# Swapping side chains on a minibinder for a bacterial acetyltransferase

The target is an N-acetyltransferase family protein from Periweissella cryptocerci.

Target sequence: MLAHILEETIQPKAPTNINPNIAFRLAEANDLPIFTAIYNESIRTRGITTDLEEQTVEQRRGWFEAHQNDPRHPIFAAVENNQVVGYGSLSVYRPRKGVDAVAEISYYFDHSVRGKGFGSAIMDYLISYAQTQGFSNLLAFVNGLNETSAGLLTKFGFAEWGRFPGISFDGEFFHDQIIFGRKI

Starting minibinder: SNAPLTPAEEARNQRTRKESAEAFDRGDPERVIELLEQGPRGLLSPRRLRAVIRVLRADIAERRRRAQQ

Computed backbone of the complex, before any changes:
Amino acid sequence: MLAHILEETIQPKAPTNINPNIAFRLAEANDLPIFTAIYNESIRTRGITTDLEEQTVEQRRGWFEAHQNDPRHPIFAAVENNQVVGYGSLSVYRPRKGVDAVAEISYYFDHSVRGKGFGSAIMDYLISYAQTQGFSNLLAFVNGLNETSAGLLTKFGFAEWGRFPGISFDGEFFHDQIIFGRKI
Amino acid sequence: SNAPLTPAEEARNQRTRKESAEAFDRGDPERVIELLEQGPRGLLSPRRLRAVIRVLRADIAERRRRAQQ
């Protein structure tokens, strides 16, 4: 069933806006320190992730290992000039066969590389990869404050499919969690 | 500095990246920090270097705490 779904739902080739200044590769365990540093910057920013406390490498290792040997749900390192400056992933939405064709998309970049088109590049890459793996839908869970991510998702054809009112605490206030979705 | 790296500096950075990856993979974050601090310019931006070292120090502290339990 899953293999049949994957083969029949594969979409056309990825969009044409690939950025020559960024490259993507599968994540390796030794990327964890820089991934953790980037993620912790998002925690300190507030309104990006629902984690409120900065993480250690060991606290993030379980997340990495869940992806490590699952080619349908990889982590990709984003590399500029031989330096990891960001990452993106496809994650299991729920561990139930009825939704095996759905993945959650996530991406994070070091603040110093914003405005270089890298968010668009990783979005293109992740959508294209998801299509090669036969996913039918992508979801993104976005804090209501995160206008940058909402804008990027909308640019790539995601729409607001749902909204959970006031469930995301940022350390001071409660905000909506928005579910963006796109058929691919 | 914005000056281009010399071929020798590039080669040293590649060795440092390899050595630090090996040290990390064997669970030696103290050695990773040492290698990062000794590297020539261009190994990481100063901002990213500080952020990575901060994370590695937190990792060391957590491992020490676990070892005491």

Every structure and binding outcome here is a computer prediction, not a measurement.

## 1. V52F

Under V52F, the predicted interface became far weaker. Valine 52, in the binder's third helix, had rested against the target's P33 and I34, a hydrophobic patch on a helix. With phenylalanine there, the binder could no longer be placed reliably. The ring may have been hard to accommodate in this version of the design, but there were no dependable contacts to confirm that. The starting sequence remained the baseline.

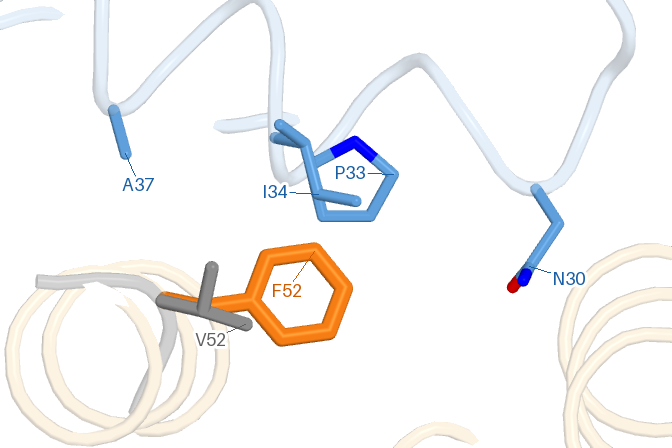
V52F beside target residues N30, P33, I34 and A37, with the old side chain gray, the new one orange and the target's residues blue. These views use one predicted model apiece and draw its polar contacts as dashes; a bond that most other predictions lack is treated as absent in the text.

## 2. R48L/D59T

Predicted affinity for the R48L/D59T mutant went up. Both swaps sat in the third helix. Leucine 48 kept the arginine's contact with the target's I34 and D110, but gave up the salt bridge to D110 and hydrogen bonds to Q83 and S112.

Aspartate 59 had bonded to the backbone of the target's E58, close to that residue's negative charge. Threonine instead nestled against the target's V57 and bonded to its backbone, while the binder's E62 gained a hydrogen bond to the target's T56. Relief from charge repulsion and a better hydrophobic match at I34 are both plausible, but neither swap was tested alone. The pair became the baseline.

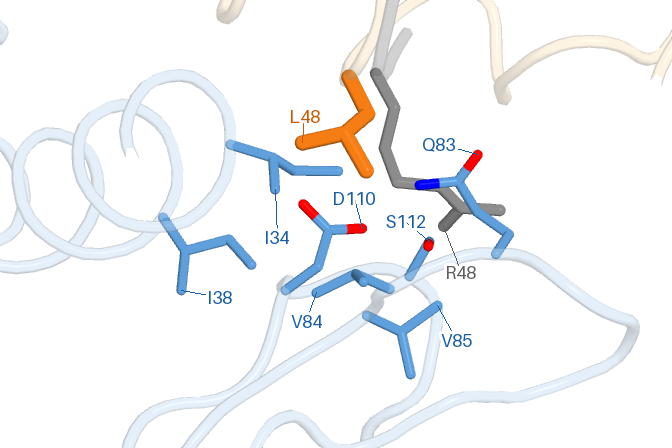
R48L among target residues including I34, Q83, D110 and S112.

## 3. R17N

When R17N was introduced, the modelled complex was weaker. Arginine 17, in the first helix, had only grazed the target's N82 and Q83, and the shorter asparagine made no lasting contact. So faint an interaction hardly explains the drop. R17 stayed.

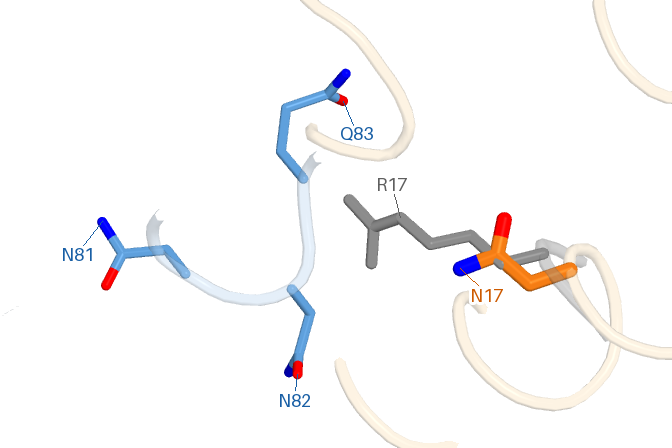
R17N near target residues N81, N82 and Q83.

## 4. L56M

I'd call L56M a loser for predicted binding. Both side chains lay against the target's P33 from the third helix, and the binder's V52 even added a contact with the target's A37. The contacts offer no clear cause, though flexible methionine may pay more to settle into place than branched leucine. L56 was kept.

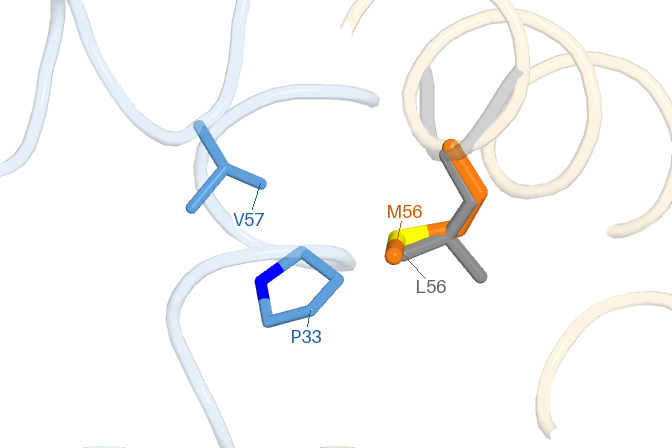
L56M with target residues P33 and V57.

## 5. Q14F/L48W

Under Q14F/L48W, the computed interface became weaker. In the first helix, glutamine 14 had brushed the target's N82, whereas phenylalanine found no regular partner. Tryptophan 48 spread beyond leucine's footprint to the target's A37, I38 and E41, and hydrogen-bonded to D110. Farther along the helix, the binder's E62 lost hold of the target's T56.

Either swap could have been responsible, but a broader footprint did not guarantee a better design. Neither was carried forward.

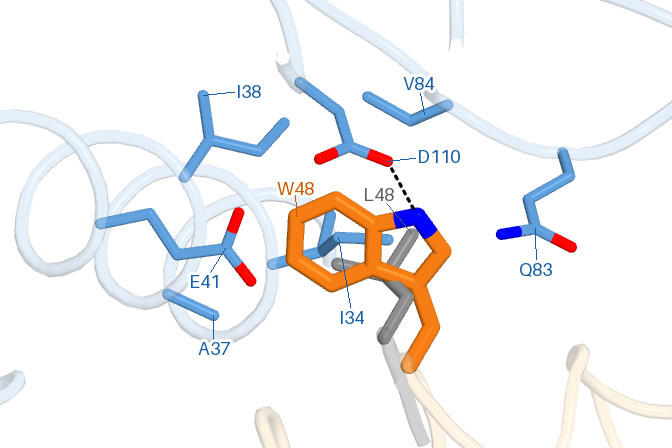
L48W surrounded by target residues including I34, A37, I38, E41 and D110.

## 6. F24Y/L48M

Predicted affinity for F24Y/L48M stayed about the same. Tyrosine 24, in the first helix, retained phenylalanine's contacts with the target's A29, N30 and P33 but lost V57, and its hydroxyl gained no hydrogen bond. Methionine 48 added the target's I38 to I34 and D110. These conservative swaps may each have been harmless, or may have offset one another. The baseline was unchanged.

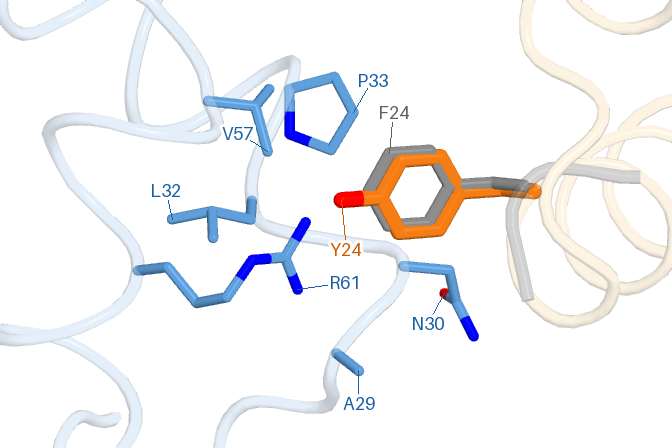
F24Y with target residues including A29, N30, P33 and V57.

## 7. P29Y

When P29Y was introduced, the predicted complex was tighter. Proline 29, in the binder's second helix, had made no consistent contact. Tyrosine reached across to hydrogen-bond with the target's E58 and R61. Its hydroxyl can both donate and accept hydrogen bonds, which probably suited this pair of oppositely charged residues. P29Y joined the baseline.

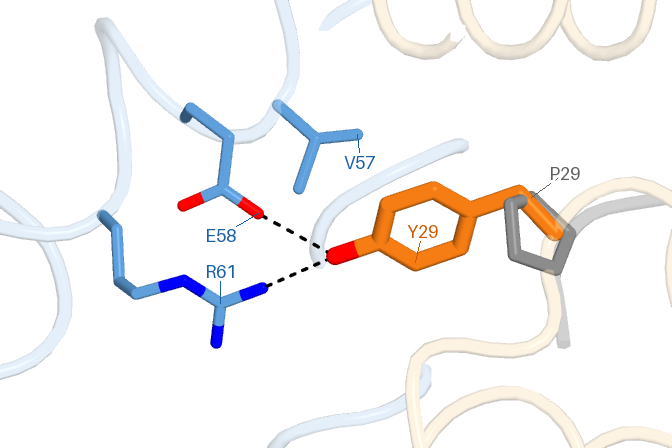
P29Y with target residues V57, E58 and R61.

## 8. A21K

I'd call A21K neutral for predicted binding. Alanine and lysine both touched the target's N30 from the first helix. The added length and charge found no new partner, suggesting that the lysine's tip mostly faced solvent. A21 stayed.

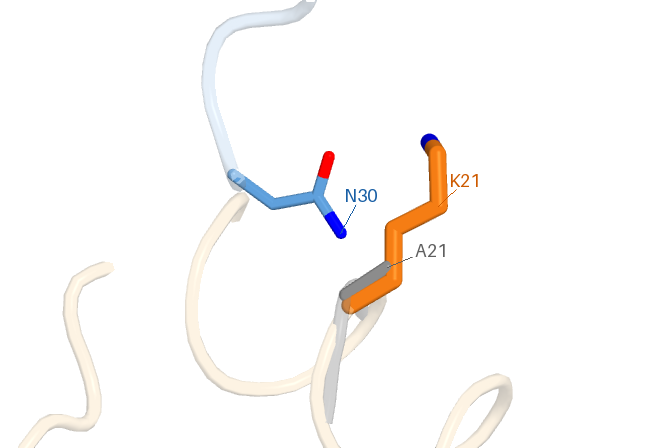
A21K next to target residue N30.

## 9. S45A

Under S45A, the modelled interface was neither clearly stronger nor weaker. This binder loop residue hydrogen-bonded to the target's Q83 through its backbone, so removing the serine hydroxyl left the bond intact. The binder's R17 lost a bond to the backbone of the target's N82, at no evident cost. S45 was retained.

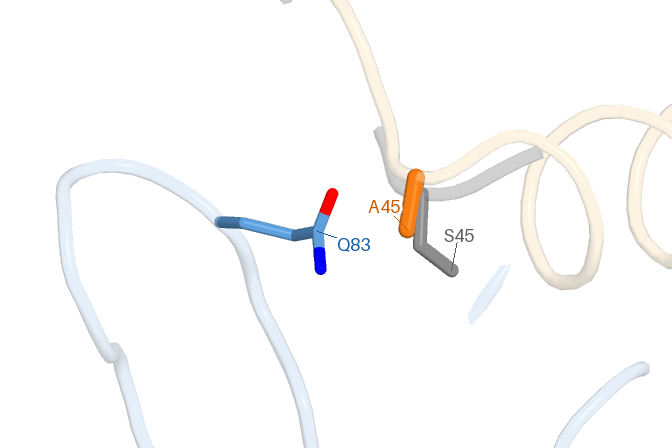
S45A beside target residue Q83.

## 10. F24I/V52A

Predicted affinity for F24I/V52A went up. Both side chains shrank. Isoleucine 24 kept the target's A29 and P33, let go of N30 and V57, and gained a backbone hydrogen bond to R61. Alanine 52 held on to the target's P33 but no longer reached I34.

Meanwhile, the binder's Y29 settled against the target's V57 and E58, and the binder's A21 met the target's A29. Less bulk may have let the helices seat better, outweighing the lost bonds from binder S45 to target Q83 and binder R47 to target E41. The swaps shared the credit and entered the baseline together.

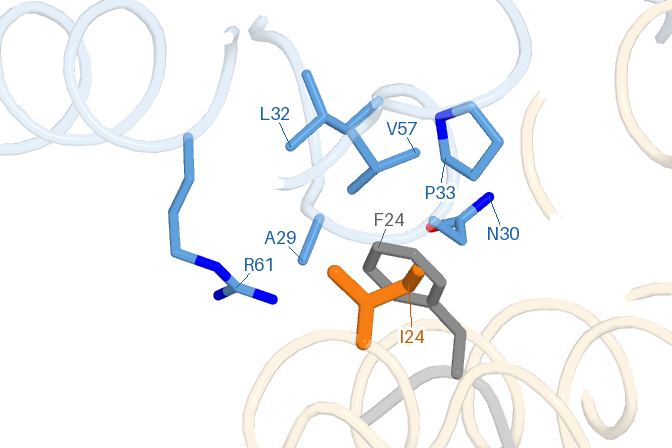
F24I among target residues including A29, P33, V57 and R61.

## 11. L44F

When L44F was introduced, the computed complex was weaker. Leucine 44, in the loop before the third helix, had leaned on the target's I34. Phenylalanine kept that contact and added the target's V84, so the contacts alone do not account for the decline. Perhaps the rigid ring suited the loop less well. L44 stayed.

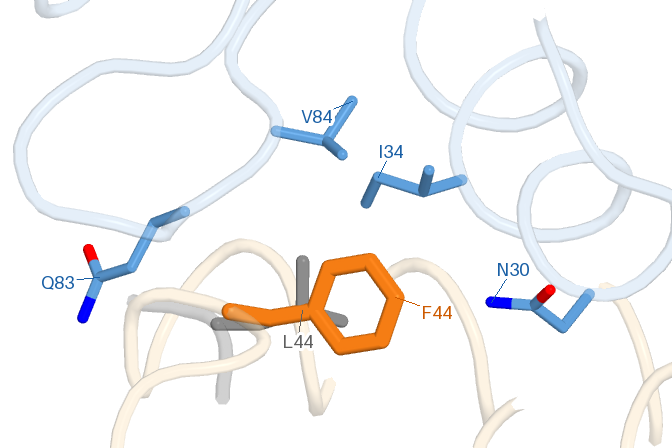
L44F with target residues N30, I34, Q83 and V84.

## 12. E10I/A51K

I'd call E10I/A51K a loser for predicted binding. Position 10, in the first helix, had no persistent target contact either way. In the third helix, alanine 51 had just skimmed the target's A37, while lysine formed salt bridges with the target's E41 and D110.

That looked like good charge matching, but the binder's Y29 lost its bond to the target's R61, and the binder's L44 left the target's I34. Those losses may have outweighed the salt bridges, or E10I may have hurt the binder itself. Both swaps were dropped.

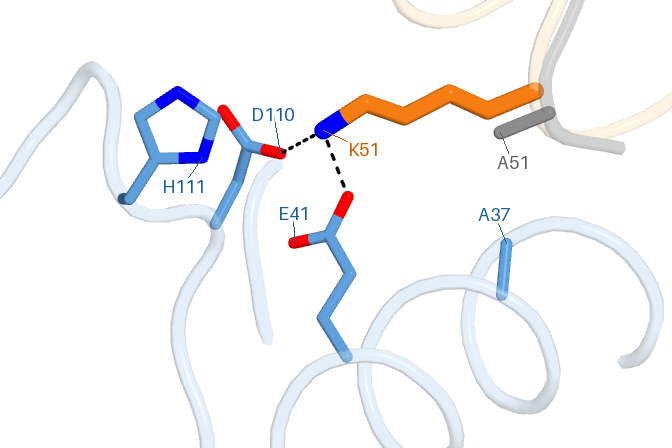
A51K near target residues A37, E41, D110 and H111.

## 13. Y29L

Under Y29L, the predicted interface became far weaker. Tyrosine had lain against the target's V57 and E58 while hydrogen-bonding to E58 and R61. Leucine, shorter and lacking a hydroxyl, sustained none of this. Since proline had also failed to engage, the position appeared to need reach and a polar tip. Y29 remained.

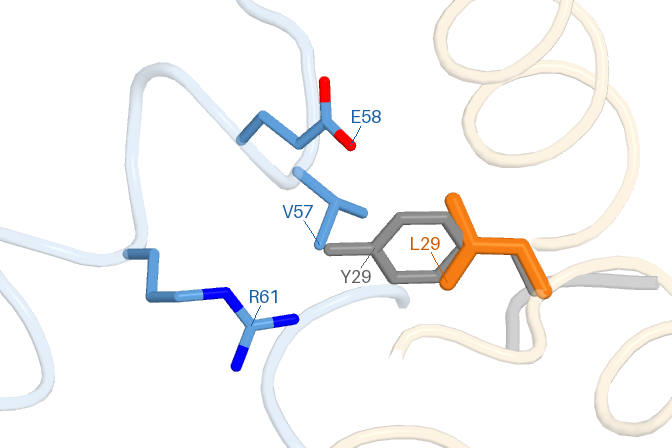
Y29L with target residues V57, E58 and R61.

## 14. R17L/A52F

Predicted affinity for R17L/A52F stayed about the same. Arginine 17 had been in marginal contact with the target's N30, whereas leucine lay against N82 and Q83. Phenylalanine 52 covered the target's P33, I34 and A37. The binder shifted, and its I24 lost both the contact with the target's A29 and the backbone bond to R61.

The ring that had been so costly in the first mutant was tolerated here, possibly because the intervening swaps or R17L allowed another fit. The baseline stood.

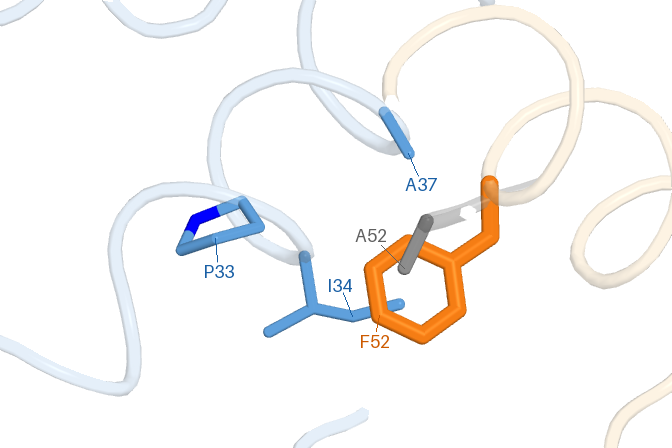
A52F against target residues P33, I34 and A37.

## 15. R17H/R47T

When R17H/R47T was introduced, the modelled complex was weaker. Histidine 17 gained hydrogen bonds to the target's E28 and N30. In the third helix, however, arginine 47 had formed a salt bridge with the target's D110 and touched H111, and threonine did neither. Losing that charge pair is a likely cause, though R17H may have contributed. Neither swap was kept.

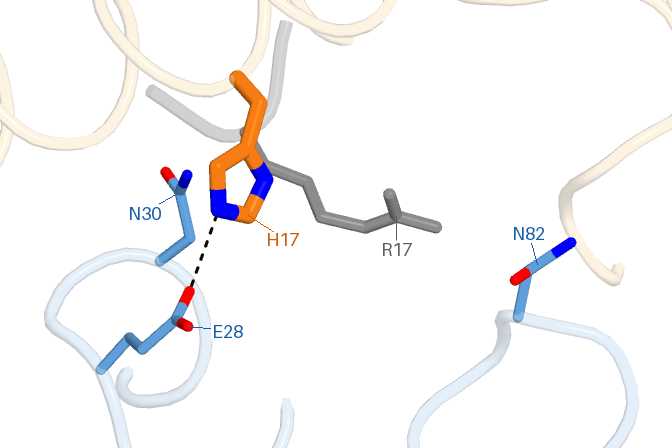
R17H with target residues E28, N30 and N82.

## The final design

The best design came from mutant 10 and carried F24I/P29Y/R48L/V52A/D59T. Its predicted binding was far better than the starting sequence's, with a confidently modelled interface.

Final minibinder: SNAPLTPAEEARNQRTRKESAEAIDRGDYERVIELLEQGPRGLLSPRLLRAAIRVLRATIAERRRRAQQ

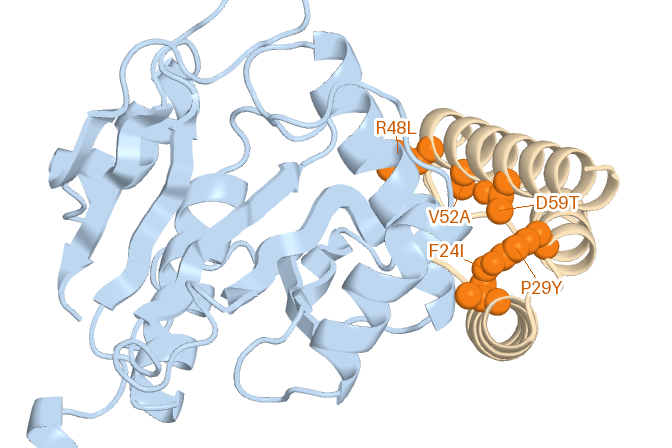
The final complex, with the target pale blue, the binder pale orange and the side chains that differ from the start as orange spheres.

## What this target wants

The predictions favor modest hydrophobic side chains along the target's helix from A29 to A37, supplied here by the binder's A21, I24, L44, A52, V55 and L56. Polar contacts flank that patch. The best-supported is the binder's Y29, whose ring and hydroxyl engage the target's V57, E58 and R61. Next to it, the predictions favor a neutral hydrogen-bonder like the binder's T59 over an acid near the target's E58. Facing the target's D110, they favor arginine at binder position 47 and leucine at 48. The evidence for positions 24, 47, 48 and 59, and for alanine at 52, comes from paired swaps.

On the binder, the predictions argue against leucine at 29, phenylalanine at 44, methionine at 56 and asparagine at 17. Phenylalanine at 52 is risky and depends on its context, while positions 21 and 45 tolerated the swaps tried. Extra bulk or new salt bridges did not ensure better predicted binding, particularly when existing contacts slipped elsewhere.